The site on the mercuric resistance operon regulatory protein posed a problem of mixed charge: an arginine-rich stretch lay beside a glutamate-rich helix, with a loop offering backbone hydrogen bonds. An antibody Fv had to accommodate all three. All structures and binding outcomes here were computed, and none was measured.

Target sequence: MVELTIGRLAAEAGVNVETIRYYQRRGLMSEPNKPINGQRRYAADAVRRVRFIKRAQVLGFTLEEIGSLLELDEAHACAETRGLAARKLEVIESKLADLKAMRKALTSLLHECDSGSTKSACPIIHALAAD

Starting heavy and light chains: VH: EVQLVESGGGLVKPGGSLRLSCAASGYEVSGYATHWVRQAPGKGLEWIGYIRESLGLIHYNEKFKTRFTISVDKAKNSAYLQMNSLRAEDTAVYYCTRFNLFGMDKAYWGQGTLVTVSS VL: DIQMTQSPSSLSASVGDRVTITCRASEDINNKLAWYQQKPGKVPKLLIYDASKLQTGVPSRFSGTGSGTDYTLTISSLQPEDVATYFCQQNFEIPITFGQGTKLEIK

This is the structural model for those sequences.
Amino acid sequence: MVELTIGRLAAEAGVNVETIRYYQRRGLMSEPNKPINGQRRYAADAVRRVRFIKRAQVLGFTLEEIGSLLELDEAHACAETRGLAARKLEVIESKLADLKAMRKALTSLLHECDSGSTKSACPIIHALAAD
Amino acid sequence: EVQLVESGGGLVKPGGSLRLSCAASGYEVSGYATHWVRQAPGKGLEWIGYIRESLGLIHYNEKFKTRFTISVDKAKNSAYLQMNSLRAEDTAVYYCTRFNLFGMDKAYWGQGTLVTVSS
Amino acid sequence: DIQMTQSPSSLSASVGDRVTITCRASEDINNKLAWYQQKPGKVPKLLIYDASKLQTGVPSRFSGTGSGTDYTLTISSLQPEDVATYFCQQNFEIPITFGQGTKLEIK
């Protein structure tokens, strides 16, 4: 199907309808015109847009940062936007570094659990129980 | 240098139509949000809507949605405001402006074009 | 729609005075607030964006503060060239909305 209702869009993207309406209010998605005797229809590529936004939010990007990333994808060669793009890359690199640090921490805890004595306590449970 | 120049204003009778143009230079109009904002004489600013063609984004203030249409002509590097069923209260200076919805560290305004709706 | 209410609607002050103008949003706008200056016969000029960030080329006597629903523009020492109407704008939600303006005059 080429066009979707908002309910089908939400289902395909794994979000609720209120999430899509919020994205529209924040300017991340258009609101199609409502036909006189029908429901608004969304193009199939709207599913990809919603999934992109949702995935970026899970990774810790704010909607402001997501909007800025979309603007970068649509910018054409202009010397003025180079500084903006560099700052956005800096934010992305910072988040990648944080995720890599979290991965290392979890890997270390798992390794301690695998190499340590199971008779005393699980290092993961110890880490979670600590104040 | 980024510039926006509005044109197409003038005198029109109630019920009439008018198309305003916003010629952009120094950037590609399709890659940025172009907003239309109006200011009635001695009054504040009123947002009409915007278009960002490259992202497939278009939004209107509901007040104008049935009478006004915003579009872009990429070949002419211009945005347009089509106004139909004009009323006396639509008399205003109309501005096109480029500002980002997700960051306003640079906002560019045209000089405005006057639209007068009277009998 | 998010309504923006400015106060006062007009203001007279002397050169050197500290001037404050307030803007109240009907809902939390997460610091997505801009302040504009419009001198008579001129187009609006951006002064402050994101509630507190000074636009390039704007004199440092202008500052913005606030959060949530309540925002303030301050001119620390009023100058003769500051005669203008000042507008706030929210860009948190569509439709984008403006305050009705504050007309500032010199006594």
């Amino acid at each position: 199907m080429v066009e979707l209702t908002i309910g089908r869009l939400a289902a395909e993207a794994g979000v609720n309808v209120e999430t899509i309406r919020y994205y529209q209010r924040r300017g991340l998605m258009s609101e199609p015109n409502k036909p006189i005797n029908g429901q608004r229809r969304y193009a199939a590529d709207a599913v990809r847009r919603v999934r992109f936004i949702k995935r970026a939010q899970v990774l810790g990007f704010t909607l402001e940062e997501i909007g800025s990333l979309l603007e970068l994808d649509e910018a054409h060669a202009c010397a003025e936007t180079r500084g903006l793009a560099a700052r956005k890359l800096e934010v992305i690199e910072s988040k990648l570094a944080d995720l890599k640090a979290m991965r290392k921490a979890l890997t270390s805890l798992l390794h301690e659990c695998d190499s340590g004595s199971t008779k005393s306590a699980c290092p993961i449970i110890h880490a979670l129980a600590a104040d | 240098e980024v510039q926006l120049v509005e044109s197409g204003g003038g005198l029109v009778k109630p019920g009439g139509s008018l198309r305003l143009s916003c010629a952009a230079s120094g950037y590609e109009v399709s890659g940025y949000a172009t907003h239309w904002v109006r200011q009635a004489p001695g009054k504040g600013l009123e947002w009409i809507g915007y278009i960002r063609e490259s992202l497939g984004l278009i939004h209107y203030n509901e007040k104008f949605k049935t009478r006004f249409t915003i579009s872009v002509d990429k070949a002419k590097n211009s945005a347009y405001l089509q106004m139909n069923s004009l009323r006396a209260e639509d008399t205003a200076v109309y501005y096109c402006t480029r500002f980002n919805l997700f960051g306003m560290d640079k906002a560019y305004w045209g000089q405005g074009t006057l639209v007068t709706v009277s009998s | 729609d998010i309504q923006m209410t400015q106060s006062p609607s007009s203001l007279s002050a002397s050169v050197g005075d500290r001037v404050t103008i307030t803007c109240r949003a009907s809902e939390d706008i997460n610091n997505k607030l801009a302040w504009y200056q419009q001198k008579p016969g001129k187009v609006p000029k951006l002064l402050i964006y994101d509630a507190s960030k000074l636009q390039t080329g704007v004199p440092s006597r202008f500052s913005g503060t606030g959060s949530g629903t309540d925002y303030t523009l301050t001119i620390s020492s009023l100058q003769p060239e500051d005669v203008a109407t000042y507008f706030c704008q929210q860009n948190f939600e569509i439709p984008i909305t403006f305050g009705q303006g504050t007309k500032l005059e010199i006594k």

Numbering runs sequentially along each chain. Binder residues are marked heavy or light, and all others belong to the target.

The first candidate combined heavy G to Y at position 56, heavy L to T at 101 and light F to M at 92. It was probably a far worse binder than the start. Heavy G56 had hydrogen-bonded through its backbone to S30, heavy L101 had grazed the target, and light F92 had lain against R26. The variant could not be placed reliably, leaving the cause unknown.

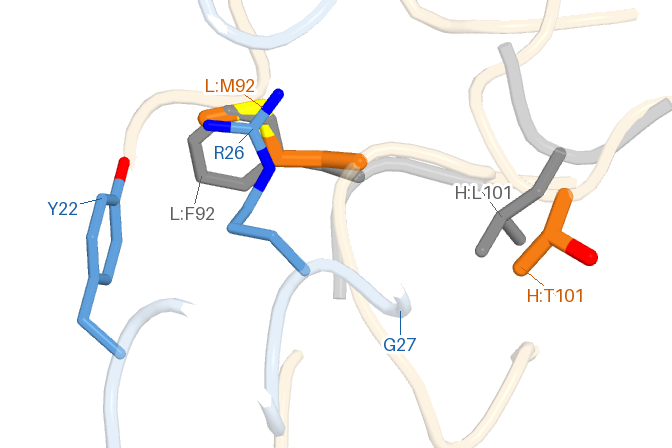
Light F to M at 92 and heavy L to T at 101, overlaid on the earlier pose near Y22, R26 and G27, with old side chains gray, new ones orange and target residues blue. These views use one predicted model apiece and draw its polar contacts as dashes; the text counts only contacts that most of the models share.

For the candidate with heavy S to N at position 54, heavy G to Q at 103 and light F to E at 92, binding probably deteriorated sharply. No dependable pose emerged. Only light F92 had made substantial contact, so losing its ring beside R26 was a plausible, unproven cause.

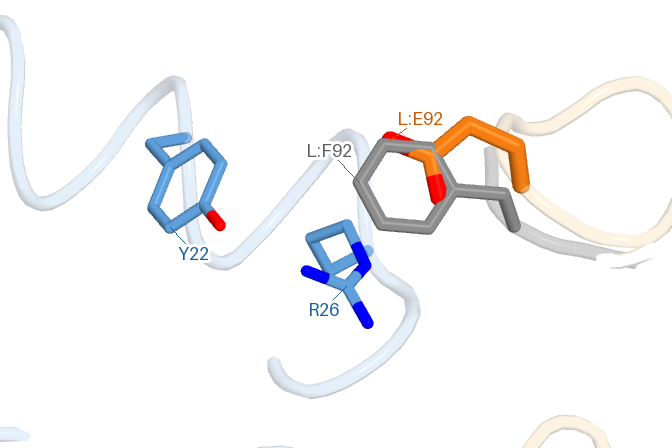
Light F to E at 92, near Y22 and R26.

Between the running best and a candidate with only heavy G to R at position 103, the better predicted binder was the running best. The glycine in this CDR-H3 position had no consistent contact, and the arginine variant's pose was too uncertain to explain the loss.

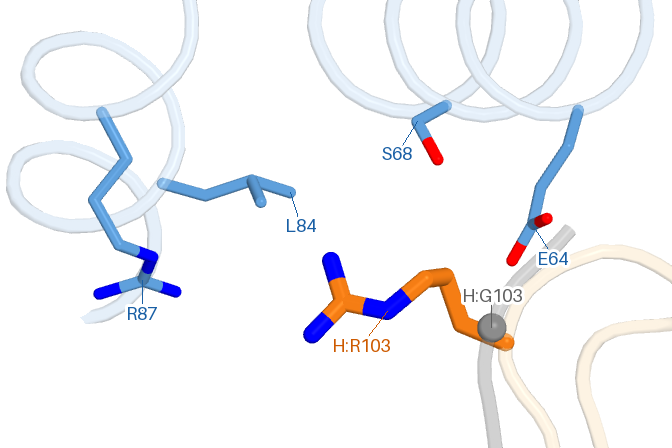
Heavy G to R at 103, near E64, S68, L84 and R87.

With heavy S to N at position 54, G to Y at 56 and L to K at 57, predicted binding was essentially unchanged. Heavy N54 still only brushed E74, and heavy Y56 lost the bond to S30. Heavy K57 kept the M29 contact and bonded to the G27 backbone, but brought positive charge near R49. Gains and losses may have cancelled.

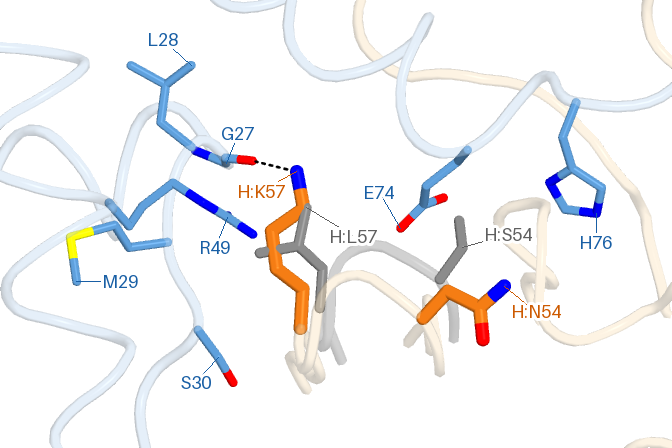
Heavy L to K at 57 and S to N at 54, near G27, M29, R49 and E74.

On substituting light E to L at position 93 and I to L at 94, predicted binding went up, making this the running best. Light E93 had hardly reached R25 and R26, whereas leucine rested against both and Y22. Light L94 kept the backbone bond to R25 and added packing there. This suggested that the arginines' aliphatic stems welcomed nonpolar partners, though neither substitution was isolated.

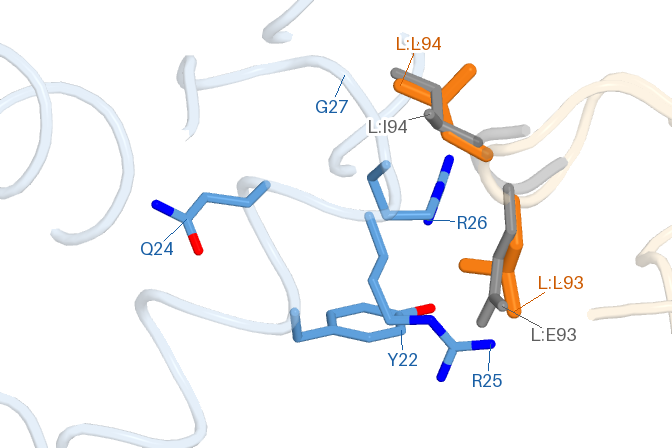
Light I to L at 94 and E to L at 93, near Y22, R25 and R26.

Heavy N to E at position 100 probably gave a better binder and was carried forward. Both side chains lay against E71, and the added negative charge should have been unfavorable. Heavy R52 also lost its salt bridge to E71. However, heavy L55 and F102 gained packing against E71, and heavy F102 a backbone bond to it, so the benefit may have come from the loops resettling.

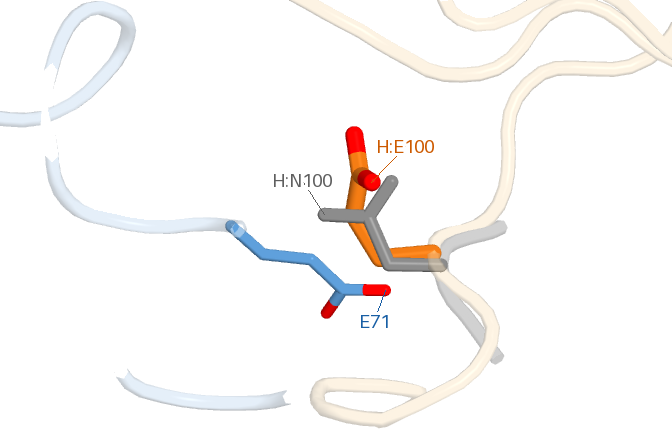
Heavy N to E at 100, beside E71.

For the candidate with heavy G to S at position 56 and I to L at 58, binding probably held steady. Both positions kept their backbone bonds to S30. Salt bridges appeared from heavy R52 to D73 and heavy R98 to E80, without evident benefit.

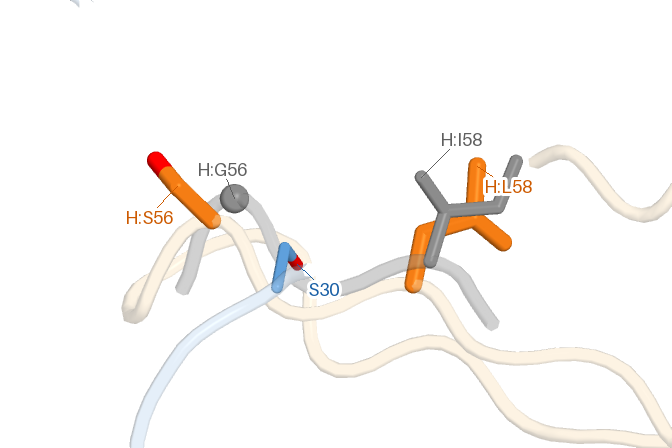
Heavy I to L at 58 and G to S at 56, beside S30.

Against a candidate with heavy G to M at position 31, Y to R at 32 and R to G at 52, the running best was predicted to bind far better. Heavy G31 had made no lasting contact, but heavy Y32 had leaned on H76 and heavy R52 had bonded to the E71 backbone. Either loss could have mattered, but the variant lacked a trustworthy pose.

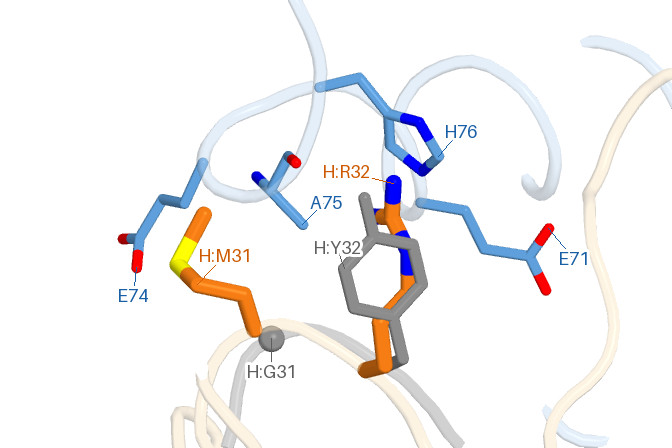
Heavy Y to R at 32 and G to M at 31, overlaid on the earlier pose near E71, E74 and H76.

The candidate with heavy I to L at position 58 alone was about unchanged in predicted binding. The bond to S30 persisted, as expected for a contact made by the main chain.

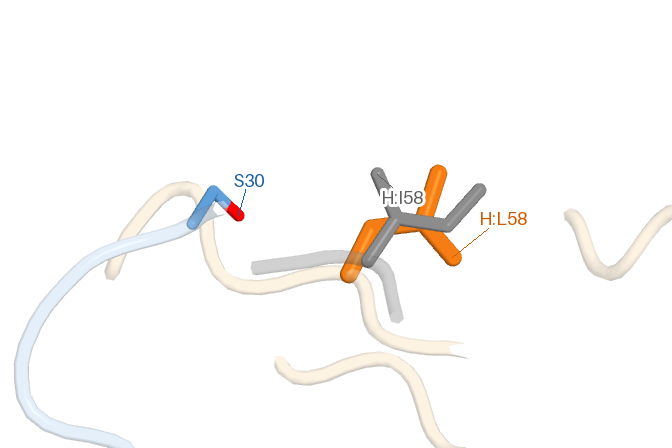
Heavy I to L at 58, beside S30.

With heavy H to W at position 59 and F to T at 102, predicted binding fell steeply. Heavy H59 had touched Q24 and S30 and bonded to the M29 backbone; tryptophan made only a bond to the Q24 backbone. Heavy F102 had spanned L28, E64, G67 and E71, while the smaller threonine kept just E64 packing and a hydrogen bond to E71. Heavy G103 also lost its backbone bond to E71. Poorer fit at either substituted position could explain the fall.

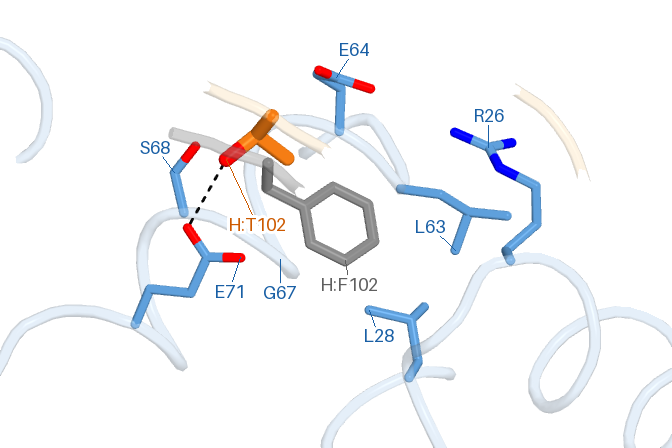
Heavy F to T at 102, near L28, E64, G67, S68 and E71.

Heavy R to V at position 52 with L to Y at 55 probably made a much worse binder. Valine lost the arginine's hold on E71. Heavy Y55 bonded to the E71 backbone but gave up the leucine's L70 packing and backbone bond to R49. The heavy G103 bond to E71 vanished too, suggesting a broader loosening.

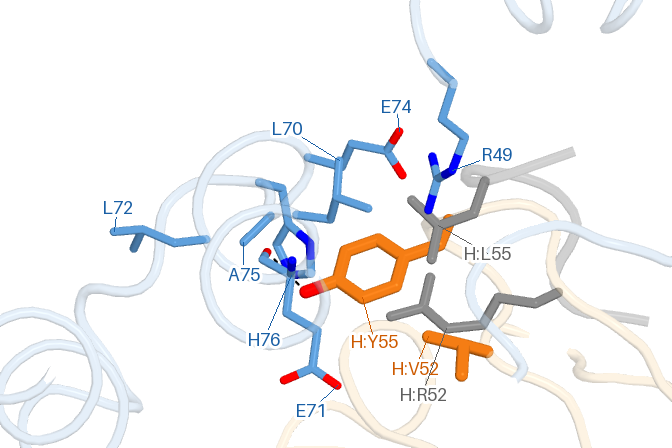
Heavy L to Y at 55 and R to V at 52, near R49, L70 and E71.

For the candidate with heavy I to L at position 58, light K to R at 32 and light L to E at 93, binding probably worsened greatly. No credible pose was found. Since the heavy substitution had been neutral alone, suspicion fell on the light K32 salt bridge to E64 and the light L93 packing against R25 and R26.

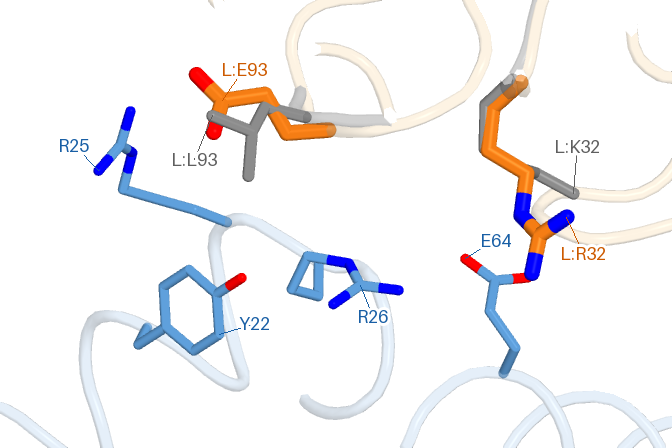
Light L to E at 93 and K to R at 32, overlaid on the earlier pose near R25, R26 and E64.

Of the running best and a candidate with heavy Y to T at position 50 and S to A at 54, the former was predicted to bind better. Neither position had much target contact before or after. Heavy F102 and G103 lost their backbone bonds to E71, however, and the latter switched to E64, which hinted at an indirect shift in CDR-H3.

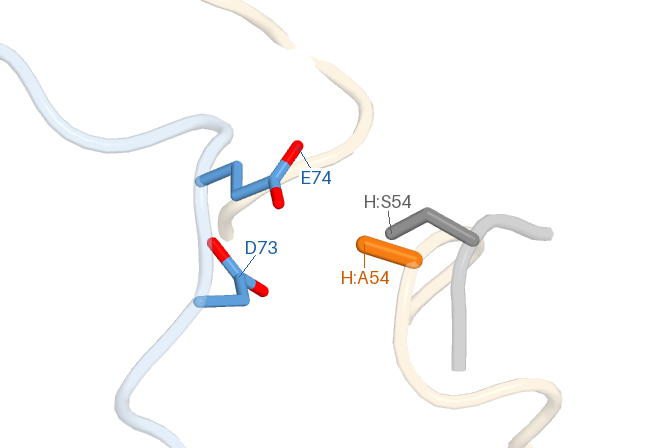
Heavy S to A at 54, near D73 and E74.

With heavy S to T at position 54 and light N to I at 30, predicted binding was about the same. Both had been marginal contacts. Threonine now hydrogen-bonded to D73 and isoleucine met E64, but these additions apparently contributed little.

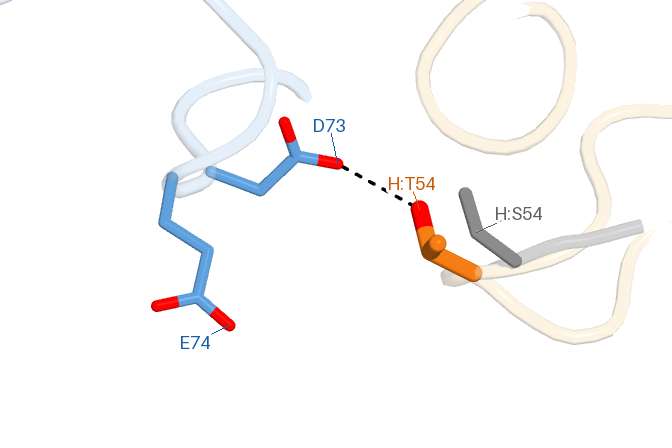
Heavy S to T at 54, near D73 and E74.

On combining heavy Y to Q at position 32, heavy E to Y at 100 and light F to D at 92, predicted binding dropped heavily. The old residues had contacted H76, E71 and R26, respectively. The new arrangement was too uncertain to apportion blame.

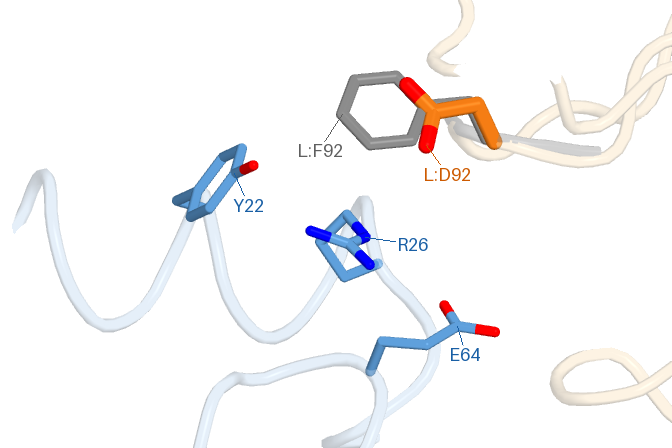
Light F to D at 92, near Y22, R26 and E64.

The candidate with heavy L to F at position 57, light F to I at 92 and light L to E at 93 was probably a far worse binder. Heavy F57 extended its contacts from M29 to L28, S30 and R49, but heavy L55 lost R49, L70 and E71, perhaps displaced by the ring. Light I92 retained R26, while light E93 lost R25. New heavy CDR-H1 bonds to H76 and E80 evidently did not compensate.

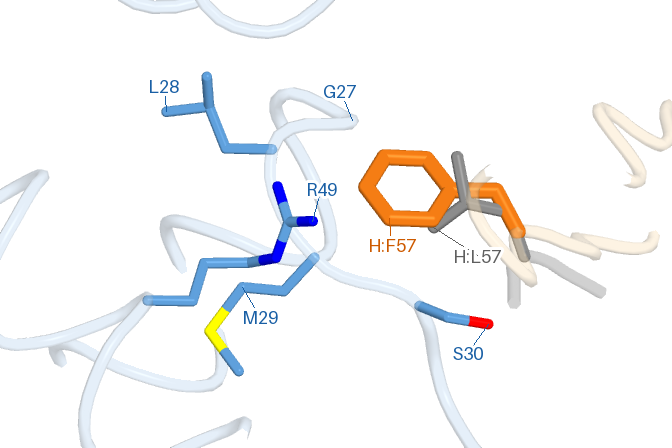
Heavy L to F at 57, near L28, M29, S30 and R49.

For the candidate with heavy E to T at position 28, I to L at 58 and G to R at 103, binding probably improved, and all three were kept. Heavy position 28 stayed out of contact, and heavy L58 retained its S30 bond. Heavy R103 kept the backbone bond to E71 and added a hydrogen bond to S68, packing against S68, E71 and L72, and a salt bridge to E80. Arginine suited this acidic patch and was the likeliest contributor. Yet it had hurt predicted binding in the starting design, so any benefit apparently depended on other substitutions.

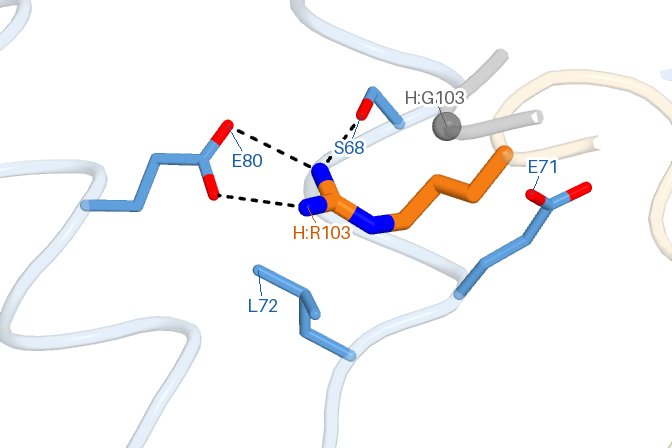
Heavy G to R at 103, near S68, E71, L72 and E80.

That candidate was the best overall. It carried heavy T28, L58, E100 and R103 with light L93 and L94, and was predicted to bind far better than the start, with moderate confidence in the interface.

Final sequences: VH: EVQLVESGGGLVKPGGSLRLSCAASGYTVSGYATHWVRQAPGKGLEWIGYIRESLGLLHYNEKFKTRFTISVDKAKNSAYLQMNSLRAEDTAVYYCTRFELFRMDKAYWGQGTLVTVSS VL: DIQMTQSPSSLSASVGDRVTITCRASEDINNKLAWYQQKPGKVPKLLIYDASKLQTGVPSRFSGTGSGTDYTLTISSLQPEDVATYFCQQNFLLPITFGQGTKLEIK

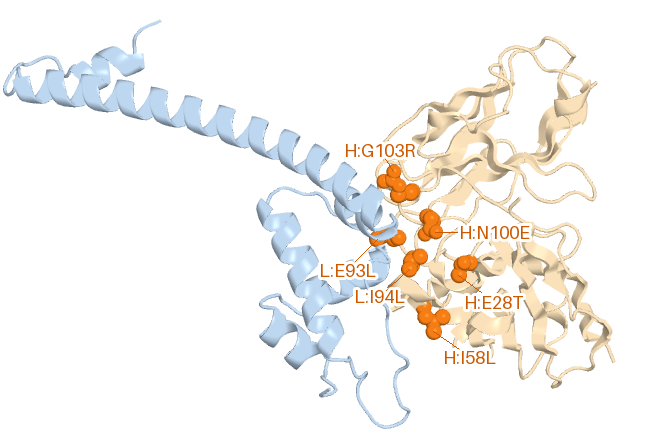
The whole final complex, with the target pale blue, the binder pale orange and side chains differing from the start as orange spheres.

The predictions favored nonpolar side chains against R25 and R26, namely light F92, L93 and L94. Along the acidic helix, they favored the broad ring of heavy F102, light K32 paired with E64, and heavy R52 and the CDR-H3 backbone holding E71. Heavy E100 helped despite its charge, and heavy R103 reached E80 in a design that already contained it. Heavy L55, L57 and H59 covered L70, M29 and Q24, while heavy positions 56 and 58 supplied backbone bonds to S30 and tolerated some variation.

The predictions argued against placing acids at light 92 or 93 merely to match the arginines, replacing heavy R52 or F102 with small residues, or putting large rings at heavy 55, 57 or 59. Those warnings all came from combined substitutions, so each remained tentative.